# Nanobody replacements against an actinomycete DNA ligase

The target is NAD-dependent DNA ligase from Actinomycetes, possibly a single domain of it: MTEPGGSHSKADAVTEAGEGGGALPLAGMSVVVTGAMSGPLEALTRNEMNELIERAGGKSSSSVSARTSLLVAGEKAGSKRAKAEALGVRIITSEEFATLVGDVR

The starting nanobody, numbered sequentially along the chain, is: DVQLQASGGGSVQAGGSLRLSCVASQNMASMSLLGWYRQVPGSQRERVALIFNRVTLYAGSVEGRFTISRDNAKNSIYLQMNNLKPEDSAVYYCRAFDNGDYWGQGTQVTVSS

Here is the predicted structure of the unmutated complex.
């Protein structure tokens, strides 16, 4: 429920976002973003989405290939979605990506 | 609606430090995106730092000098600004996004050379 871990209430100085070397949710993954994001990601620019991917341990790319681990497909995803389907690349929604990158819900 | 109240600005000499605070009128624990932006007159607001869930992003010009943090118990986000430079002078706005895009009223930071 409330997640204390002692880091929330007692150790405010340790509530700093996880630069300190914790596990990275996208480590080893090549990620492509296409289409218009929705939900909490709606407020991010495409550059910020790419920065978020990199900070989460992944590698952002503008094109889908057989080495792509993940396509984050928003509205009007277009040809990149079709290519990902043809190559068998995993496709997720904006909401699924937000959960993957460290949502605690 | 979420209301955000920014404070902590002021005048400081180059090389100095300031800490900005932003208090939200509603519980911030569920908000996925919180941030600080800045604006000089006549320019667009630019991102300084943001928290998306547990990930932080910084503008390149402030990385290593500024630190964003949150304290859910105090319903607040902070921006610790160290080694301030005259080009950091601006109005600083806090932002929260959760089904709506909410901005604080701004707090002025002025750094003298």
């Amino acid at each position: 429920m409330t997640e204390p871990g002692g880091s929330h209430s007692k150790a405010d100085a340790v509530t700093e976002a996880g630069e300190g070397g914790g596990a990275l949710p996208l480590a080893g993954m090549s990620v492509v973003v296409t289409g218009a994001m929705s939900g909490p990601l709606e407020a991010l620019t495409r550059n910020e989405m790419n920065e978020l991917i990199e900070r989460a341990g992944g590698k952002s790319s503008s094109s889908v290939s057989a080495r792509t681990s993940l396509l984050v497909a928003g509205e009007k995803a277009g040809s990149k979605r079709a290519k990902a389907e043809a190559l068998g690349v995993r496709i997720i929604t904006s909401e699924e990506f937000a959960t993957l990158v460290g949502d605690v819900r | 609606d979420v209301q955000l109240q920014a404070s902590g600005g002021g005048s400081v000499q180059a090389g100095g430090s300031l800490r900005l605070s932003c208090v939200a009128s509603q519980n911030m624990a569920s908000m996925s995106l919180l941030g600080w932006y800045r604006q000089v007159p006549g320019s667009q607001r630019e991102r300084v730092a943001l928290i998306f869930n547990r990930v932080t992003l910084y503008a390149g010009s402030v990385e290593g000098r500024f630190t964003i943090s949150r304290d859910n118990a105090k319903n607040s986000i902070y921006l610790q600004m160290n080694n301030l430079k005259p080009e950091d002078s601006a109005v600083y706005y806090c932002r929260a996004f959760d089904n709506g895009d909410y901005w604080g009223q701004g707090t002025q930071v002025t750094v003298s050379s």

All structures and binding changes here are computed predictions, with no measurement to confirm them.

## The Pro40 patch and the neighboring helix

The first variant is F97Y in CDR3, where the binder's Phe97 rests on target Pro40, Glu42 and Ala43. Predicted binding is about the same, so the starting design remains the template, the running best on which each variant is built. Tyrosine hydrogen-bonds to Glu42 and reaches Gly39, but the new bond may only replace one with water.

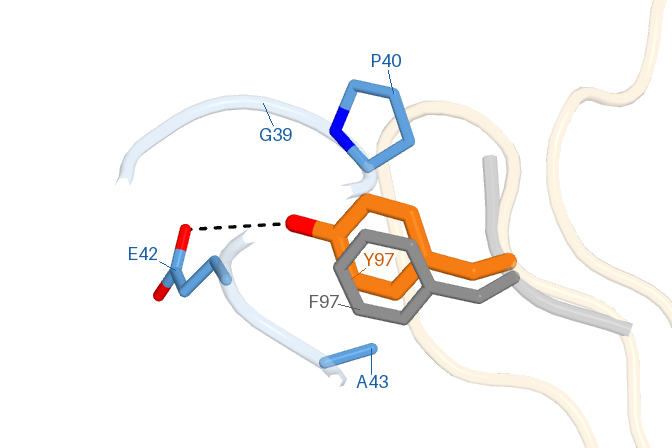
F97Y beside target Gly39, Pro40, Glu42 and Ala43, with the old side chain gray, the new one orange and target residues blue. Dashes in these pictures mark polar contacts in a single prediction; the description keeps to bonds found in a majority of the models.

L57N changes a CDR2 leucine lying across the target's Glu48, Glu51 and Arg55. This variant is expected to be a far weaker binder, and no reliable pose emerges. Those charged residues have nonpolar stems, which leucine probably covers better than a polar amide can.

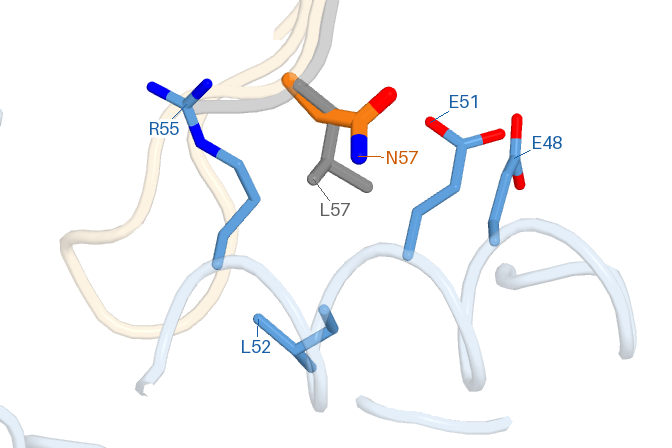
L57N in the template's pose, with target Glu48, Glu51, Leu52 and Arg55.

S32L+F52I+V55I alters three binder contacts: Ser32 in CDR1 touches target Pro40, Phe52 in CDR2 covers Pro40, Leu41, Leu44 and Leu52, and Val55 meets Leu52 and Arg55. Predicted binding is much weaker. With three changes and no dependable complex, the cause cannot be assigned.

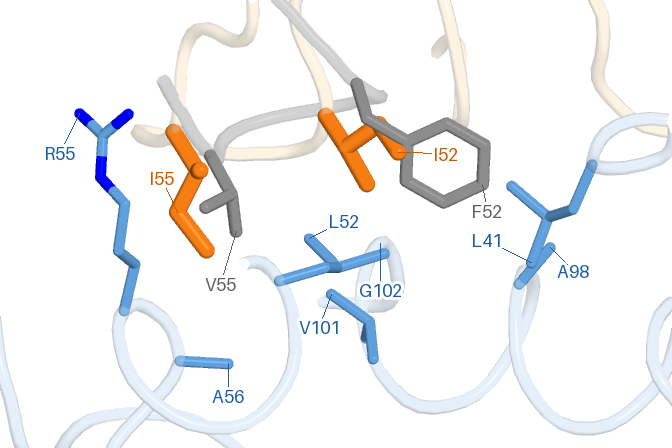
F52I and V55I near target Leu41, Leu52, Arg55 and Val101.

N53F+T56S+Y58L lies entirely in CDR2. Asn53 contacts target Gly102, while Thr56 and Tyr58 only graze target Arg55 and Glu51, respectively. The combination is expected to enhance affinity and becomes the template. Phe53 spans Pro40 and Gly102, Ser56 makes a backbone hydrogen bond to Arg55, and Leu58 stays peripheral. The binder's Leu33 also shifts from Leu44 to Ala43. Added nonpolar burial and the new bond could both help, but neither is tested alone.

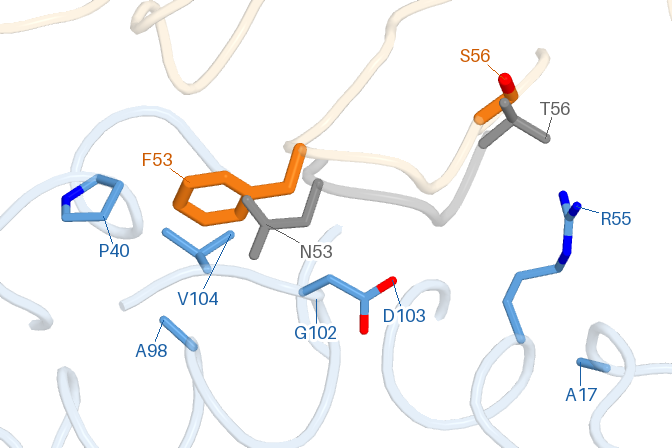
N53F and T56S with target Pro40, Arg55 and Gly102.

S32L now appears alone, replacing the small serine against target Pro40. It is expected to reduce affinity sharply, and the binder finds no convincing placement. There may be too little room for a branched leucine.

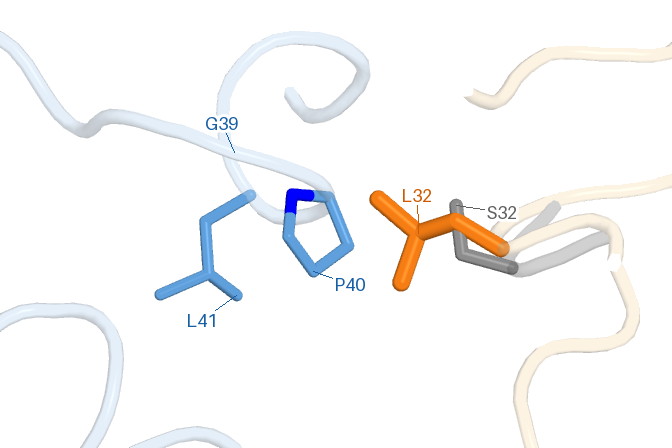
S32L in the template's pose, beside target Gly39, Pro40 and Leu41.

F97Y returns on the new template, where Phe97 touches target Pro40 and Ala43. Predicted binding is essentially unchanged, and phenylalanine stays. Tyrosine keeps both contacts and again bonds to Glu42, suggesting that the hydroxyl is tolerated but adds little.

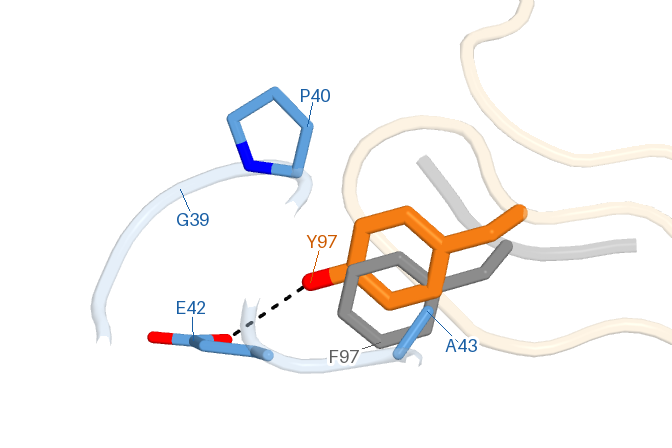
F97Y with target Pro40, Glu42 and Ala43.

## The CDR2 rim and the nonpolar center

R54N+S56N+L58W changes the edge of the interface. The binder's Arg54 brushes target Glu16 and Asp103, Ser56 has its backbone bond to Arg55, and Leu58 just reaches Glu51. No clear change in affinity is expected, so the template is retained. Trp58 leans on target Arg55, while Asn54 and Asn56 only skim Val104 and Arg55. The added packing may offset the lost hydrogen bond.

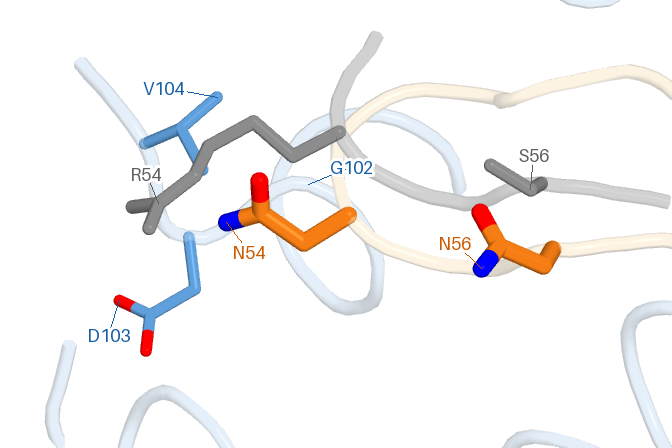
R54N and S56N near target Gly102, Asp103 and Val104.

S32M puts a long, flexible side chain where serine meets target Pro40. The result is expected to be a weaker binder. Met32 still touches Pro40, but the binder's Phe53 loses it, and Leu50 and Phe52 leave target Leu44. New contacts, from Leu33 to Leu44 and from Phe52 to Ala98 and Val101, apparently do not compensate. Methionine may bend into a tight space better than leucine while still displacing its neighbors.

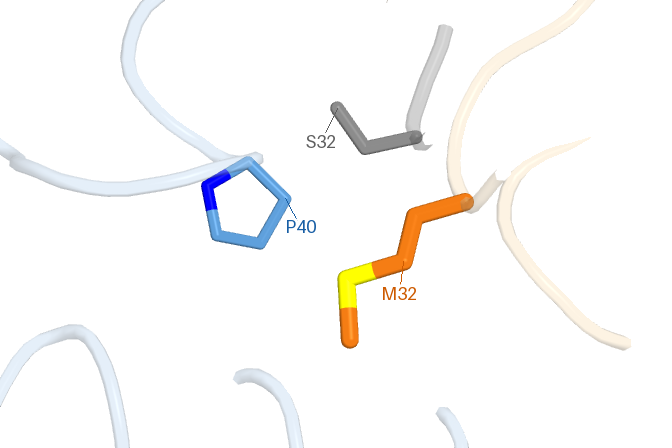
S32M against target Pro40.

L33D introduces a carboxylate at the CDR1 position touching target Ala43. Predicted binding is far weaker, with no trustworthy pose. Burying a charge against this nonpolar patch would be costly, and the target's Glu42 may add repulsion.

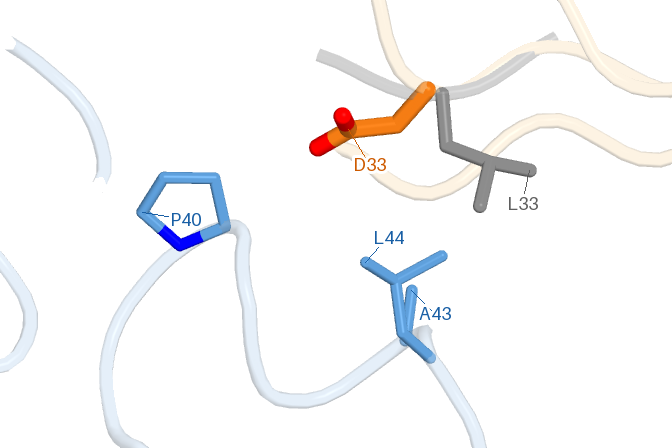
L33D in the template's pose, near target Pro40, Ala43 and Leu44.

F52L replaces the binder ring that sits among target Pro40, Leu41, Leu44 and Leu52. A large drop in affinity is expected, and the complex is no longer modelled reliably. Leucine is also hydrophobic, so the ring's broad, flat shape probably matters.

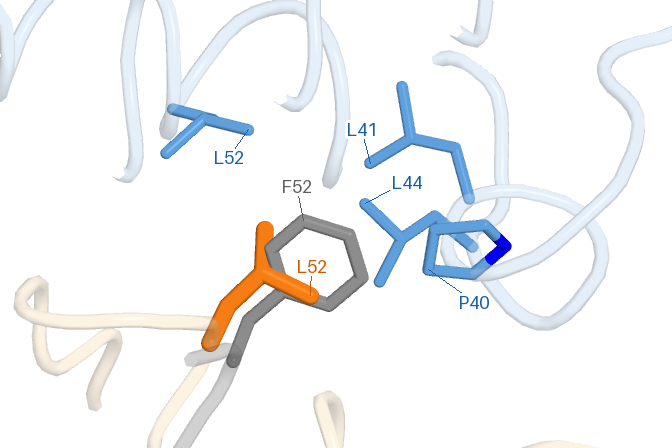
F52L among target Pro40, Leu41, Leu44 and Leu52.

L33V shortens the binder's side chain at target Ala43. This variant is expected to be a stronger binder and takes over as the template. Val33 touches both Pro40 and Ala43. Elsewhere, the binder's Phe52 gains Ala98 and Gly102, and Arg54 forms a backbone-to-backbone hydrogen bond with Gly102, although Leu57 loses Glu48. A compact, still nonpolar residue seems to let CDR2 settle closer.

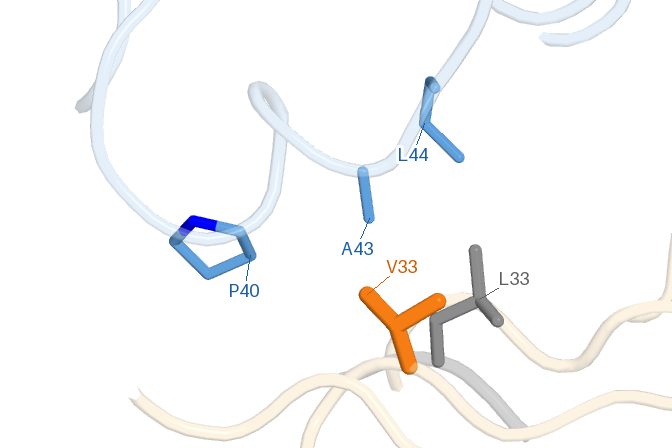
L33V with target Pro40, Ala43 and Leu44.

F52Q places an amide at the binder's central position, whose ring now contacts target Pro40, Leu41, Leu44, Leu52, Ala98 and Gly102. Predicted binding is much weaker, and no credible pose is found. Glutamine would probably give up water here without finding good polar partners.

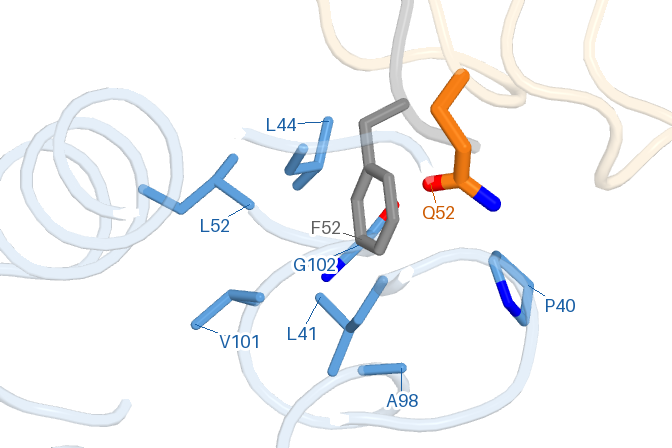
F52Q in the template's pose, with target Pro40, Leu41, Leu44 and Leu52.

## The target's C-terminal end

V55T swaps a methyl for a hydroxyl where the binder's Val55 meets target Leu52, Gly102 and Val104. Predicted binding is stronger, and this becomes the template. Thr55 still packs against Leu52 and Gly102, and it hydrogen-bonds to the backbone of Val101, Gly102, Asp103 and Val104, including a backbone-to-backbone bond with Gly102. The binder's Phe52 adds Val101, and Leu57 regains Glu48. A helix ends here, leaving backbone groups in need of partners, and threonine likely supplies one while preserving valine's shape.

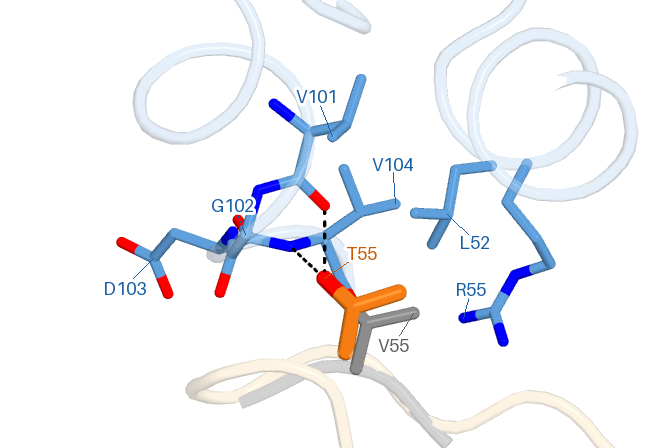
V55T with target Leu52 and the stretch from Val101 to Val104.

## Across the central patch and its flanks

V33I+L58F+F97L touches all three CDRs. Val33 contacts target Pro40 and Ala43, Leu58 grazes Glu51, and Phe97 covers Pro40, Glu42 and Ala43. The set is expected to reduce affinity greatly and gives no reliable complex. Crowding at position 33 or loss of the ring at 97 could be responsible, but the effects are not separated.

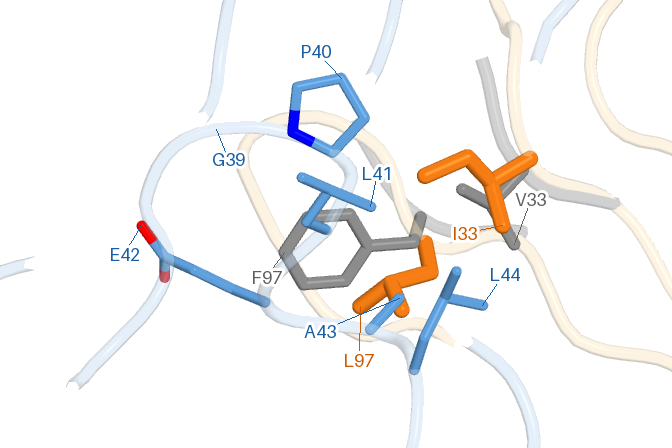
V33I and F97L in the template's pose, near target Pro40, Glu42 and Ala43.

L50Y+L57F+F97Y brings aromatic replacements to three binder sites. Leu50 in CDR2 touches target Leu44 and Glu48, Leu57 spans Glu48, Glu51, Leu52 and Arg55, and Phe97 sits by Pro40, Glu42 and Ala43. This is expected to be a much weaker binder, and its placement is uncertain. Since F97Y was neutral on earlier templates, bulk at 50 or 57 is the likelier cause.

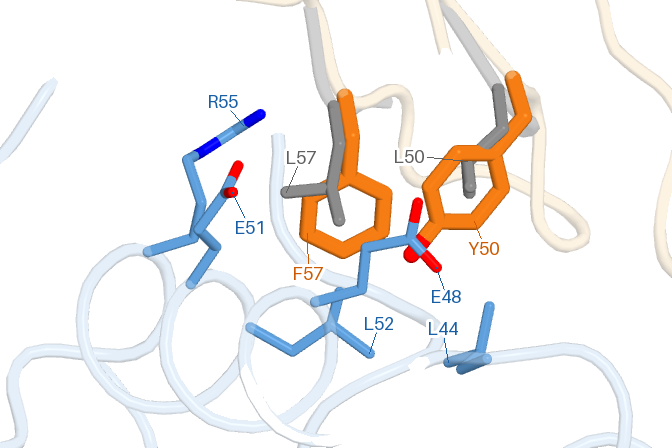
L50Y and L57F in the template's pose, with target Leu44, Glu48, Glu51 and Arg55.

F52V shrinks the binder residue that now reaches from target Pro40, Leu41, Leu44 and Leu52 to Ala98, Val101 and Gly102. Predicted binding is weaker. Val52 keeps only Leu44 and Leu52. The binder's Phe53 picks up Leu41 and Ala98, and Val33 reaches Leu44, perhaps partly filling the gap. However, Leu50 loses Leu44, Arg54 its bond to Gly102, and Thr55 its bond to Val101. The contacts do not explain why valine costs less than leucine did on an earlier template.

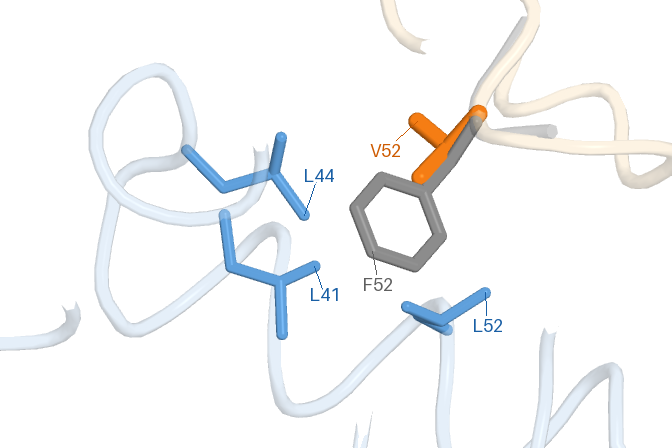
F52V with target Leu41, Leu44 and Leu52, the earlier binder overlaid on the new pose.

S32A+L57I+R95L replaces the binder's Ser32 at target Pro40, Leu57 along the Glu48 to Arg55 helix, and Arg95 in CDR3, which packs against Ala43 and hydrogen-bonds to its backbone. Predicted binding is far weaker, without a dependable pose. Leucine cannot make arginine's side-chain bond, though the other two changes may also contribute.

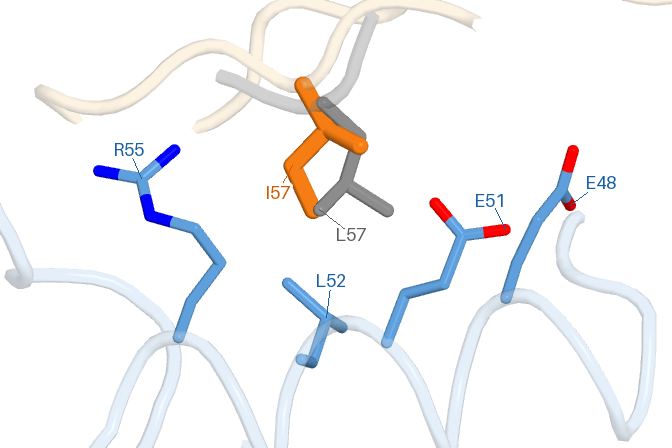
L57I in the template's pose, beside target Glu48, Glu51, Leu52 and Arg55.

S32R+F52D+L57R puts charges at the binder's Pro40 contact, its central ring and its leucine on the target helix. A steep loss of affinity is expected, and no convincing complex forms. Arg57 could in principle pair with target Glu48 or Glu51, but aspartate in the nonpolar center and a large residue at 32 probably outweigh any benefit.

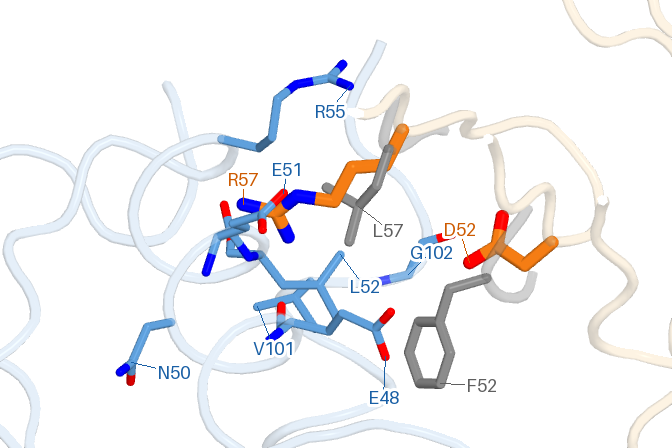
F52D and L57R in the template's pose, with target Glu48, Glu51, Leu52 and Arg55.

R95M changes only the binder arginine that contacts target Ala43 and bonds to its backbone. The variant is expected to be a far weaker binder and has no reliable pose. Methionine offers a long nonpolar stem but no hydrogen-bond donor or charge, which suggests that arginine's polar tip is important.

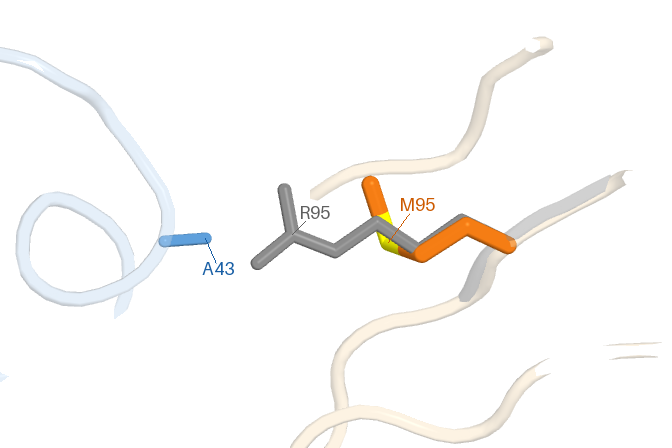
R95M in the template's pose, next to target Ala43.

## What this target wants from a binder

The best design carries L33V+N53F+V55T+T56S+Y58L. It has a confidently modelled interface and is expected to be a much stronger binder than the start: DVQLQASGGGSVQAGGSLRLSCVASQNMASMSVLGWYRQVPGSQRERVALIFFRTSLLAGSVEGRFTISRDNAKNSIYLQMNNLKPEDSAVYYCRAFDNGDYWGQGTQVTVSS

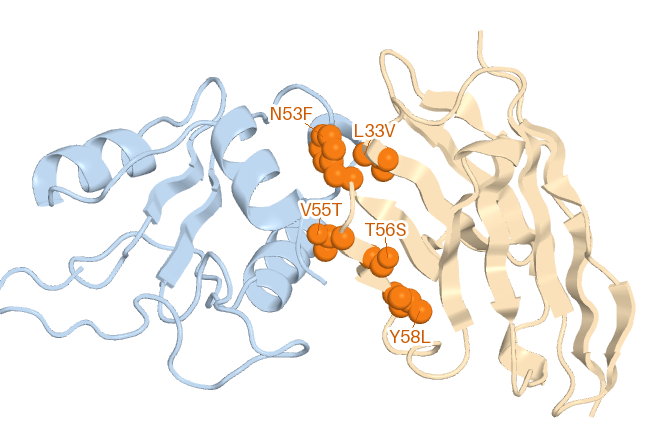
The final complex, with the target pale blue, the binder pale orange and side chains that differ from the start as orange spheres.

The predictions favor a nonpolar center built on the binder's Phe52, which links the target's Pro40 to Leu44 segment with Leu52 and the C-terminal helix. Around target Pro40 and Ala43, they favor a small Ser32, a compact Val33, either phenylalanine or tyrosine at 97, and Arg95 bonding to the backbone. Phe53 adds packing, although its benefit is seen only together with Ser56 and Leu58.

At the target's C-terminal end, the models prefer the binder's Thr55, which combines packing with backbone hydrogen bonds. Along the charged helix they retain Leu50 and Leu57, while framework Arg47 forms salt bridges with target Glu48 and Glu51. Binder positions 54, 56 and 58 appear more tolerant.

The predictions argue against losing the ring at binder position 52, bulk at 32, a negative charge at 33, a short polar residue at 57 and a nonpolar replacement for Arg95.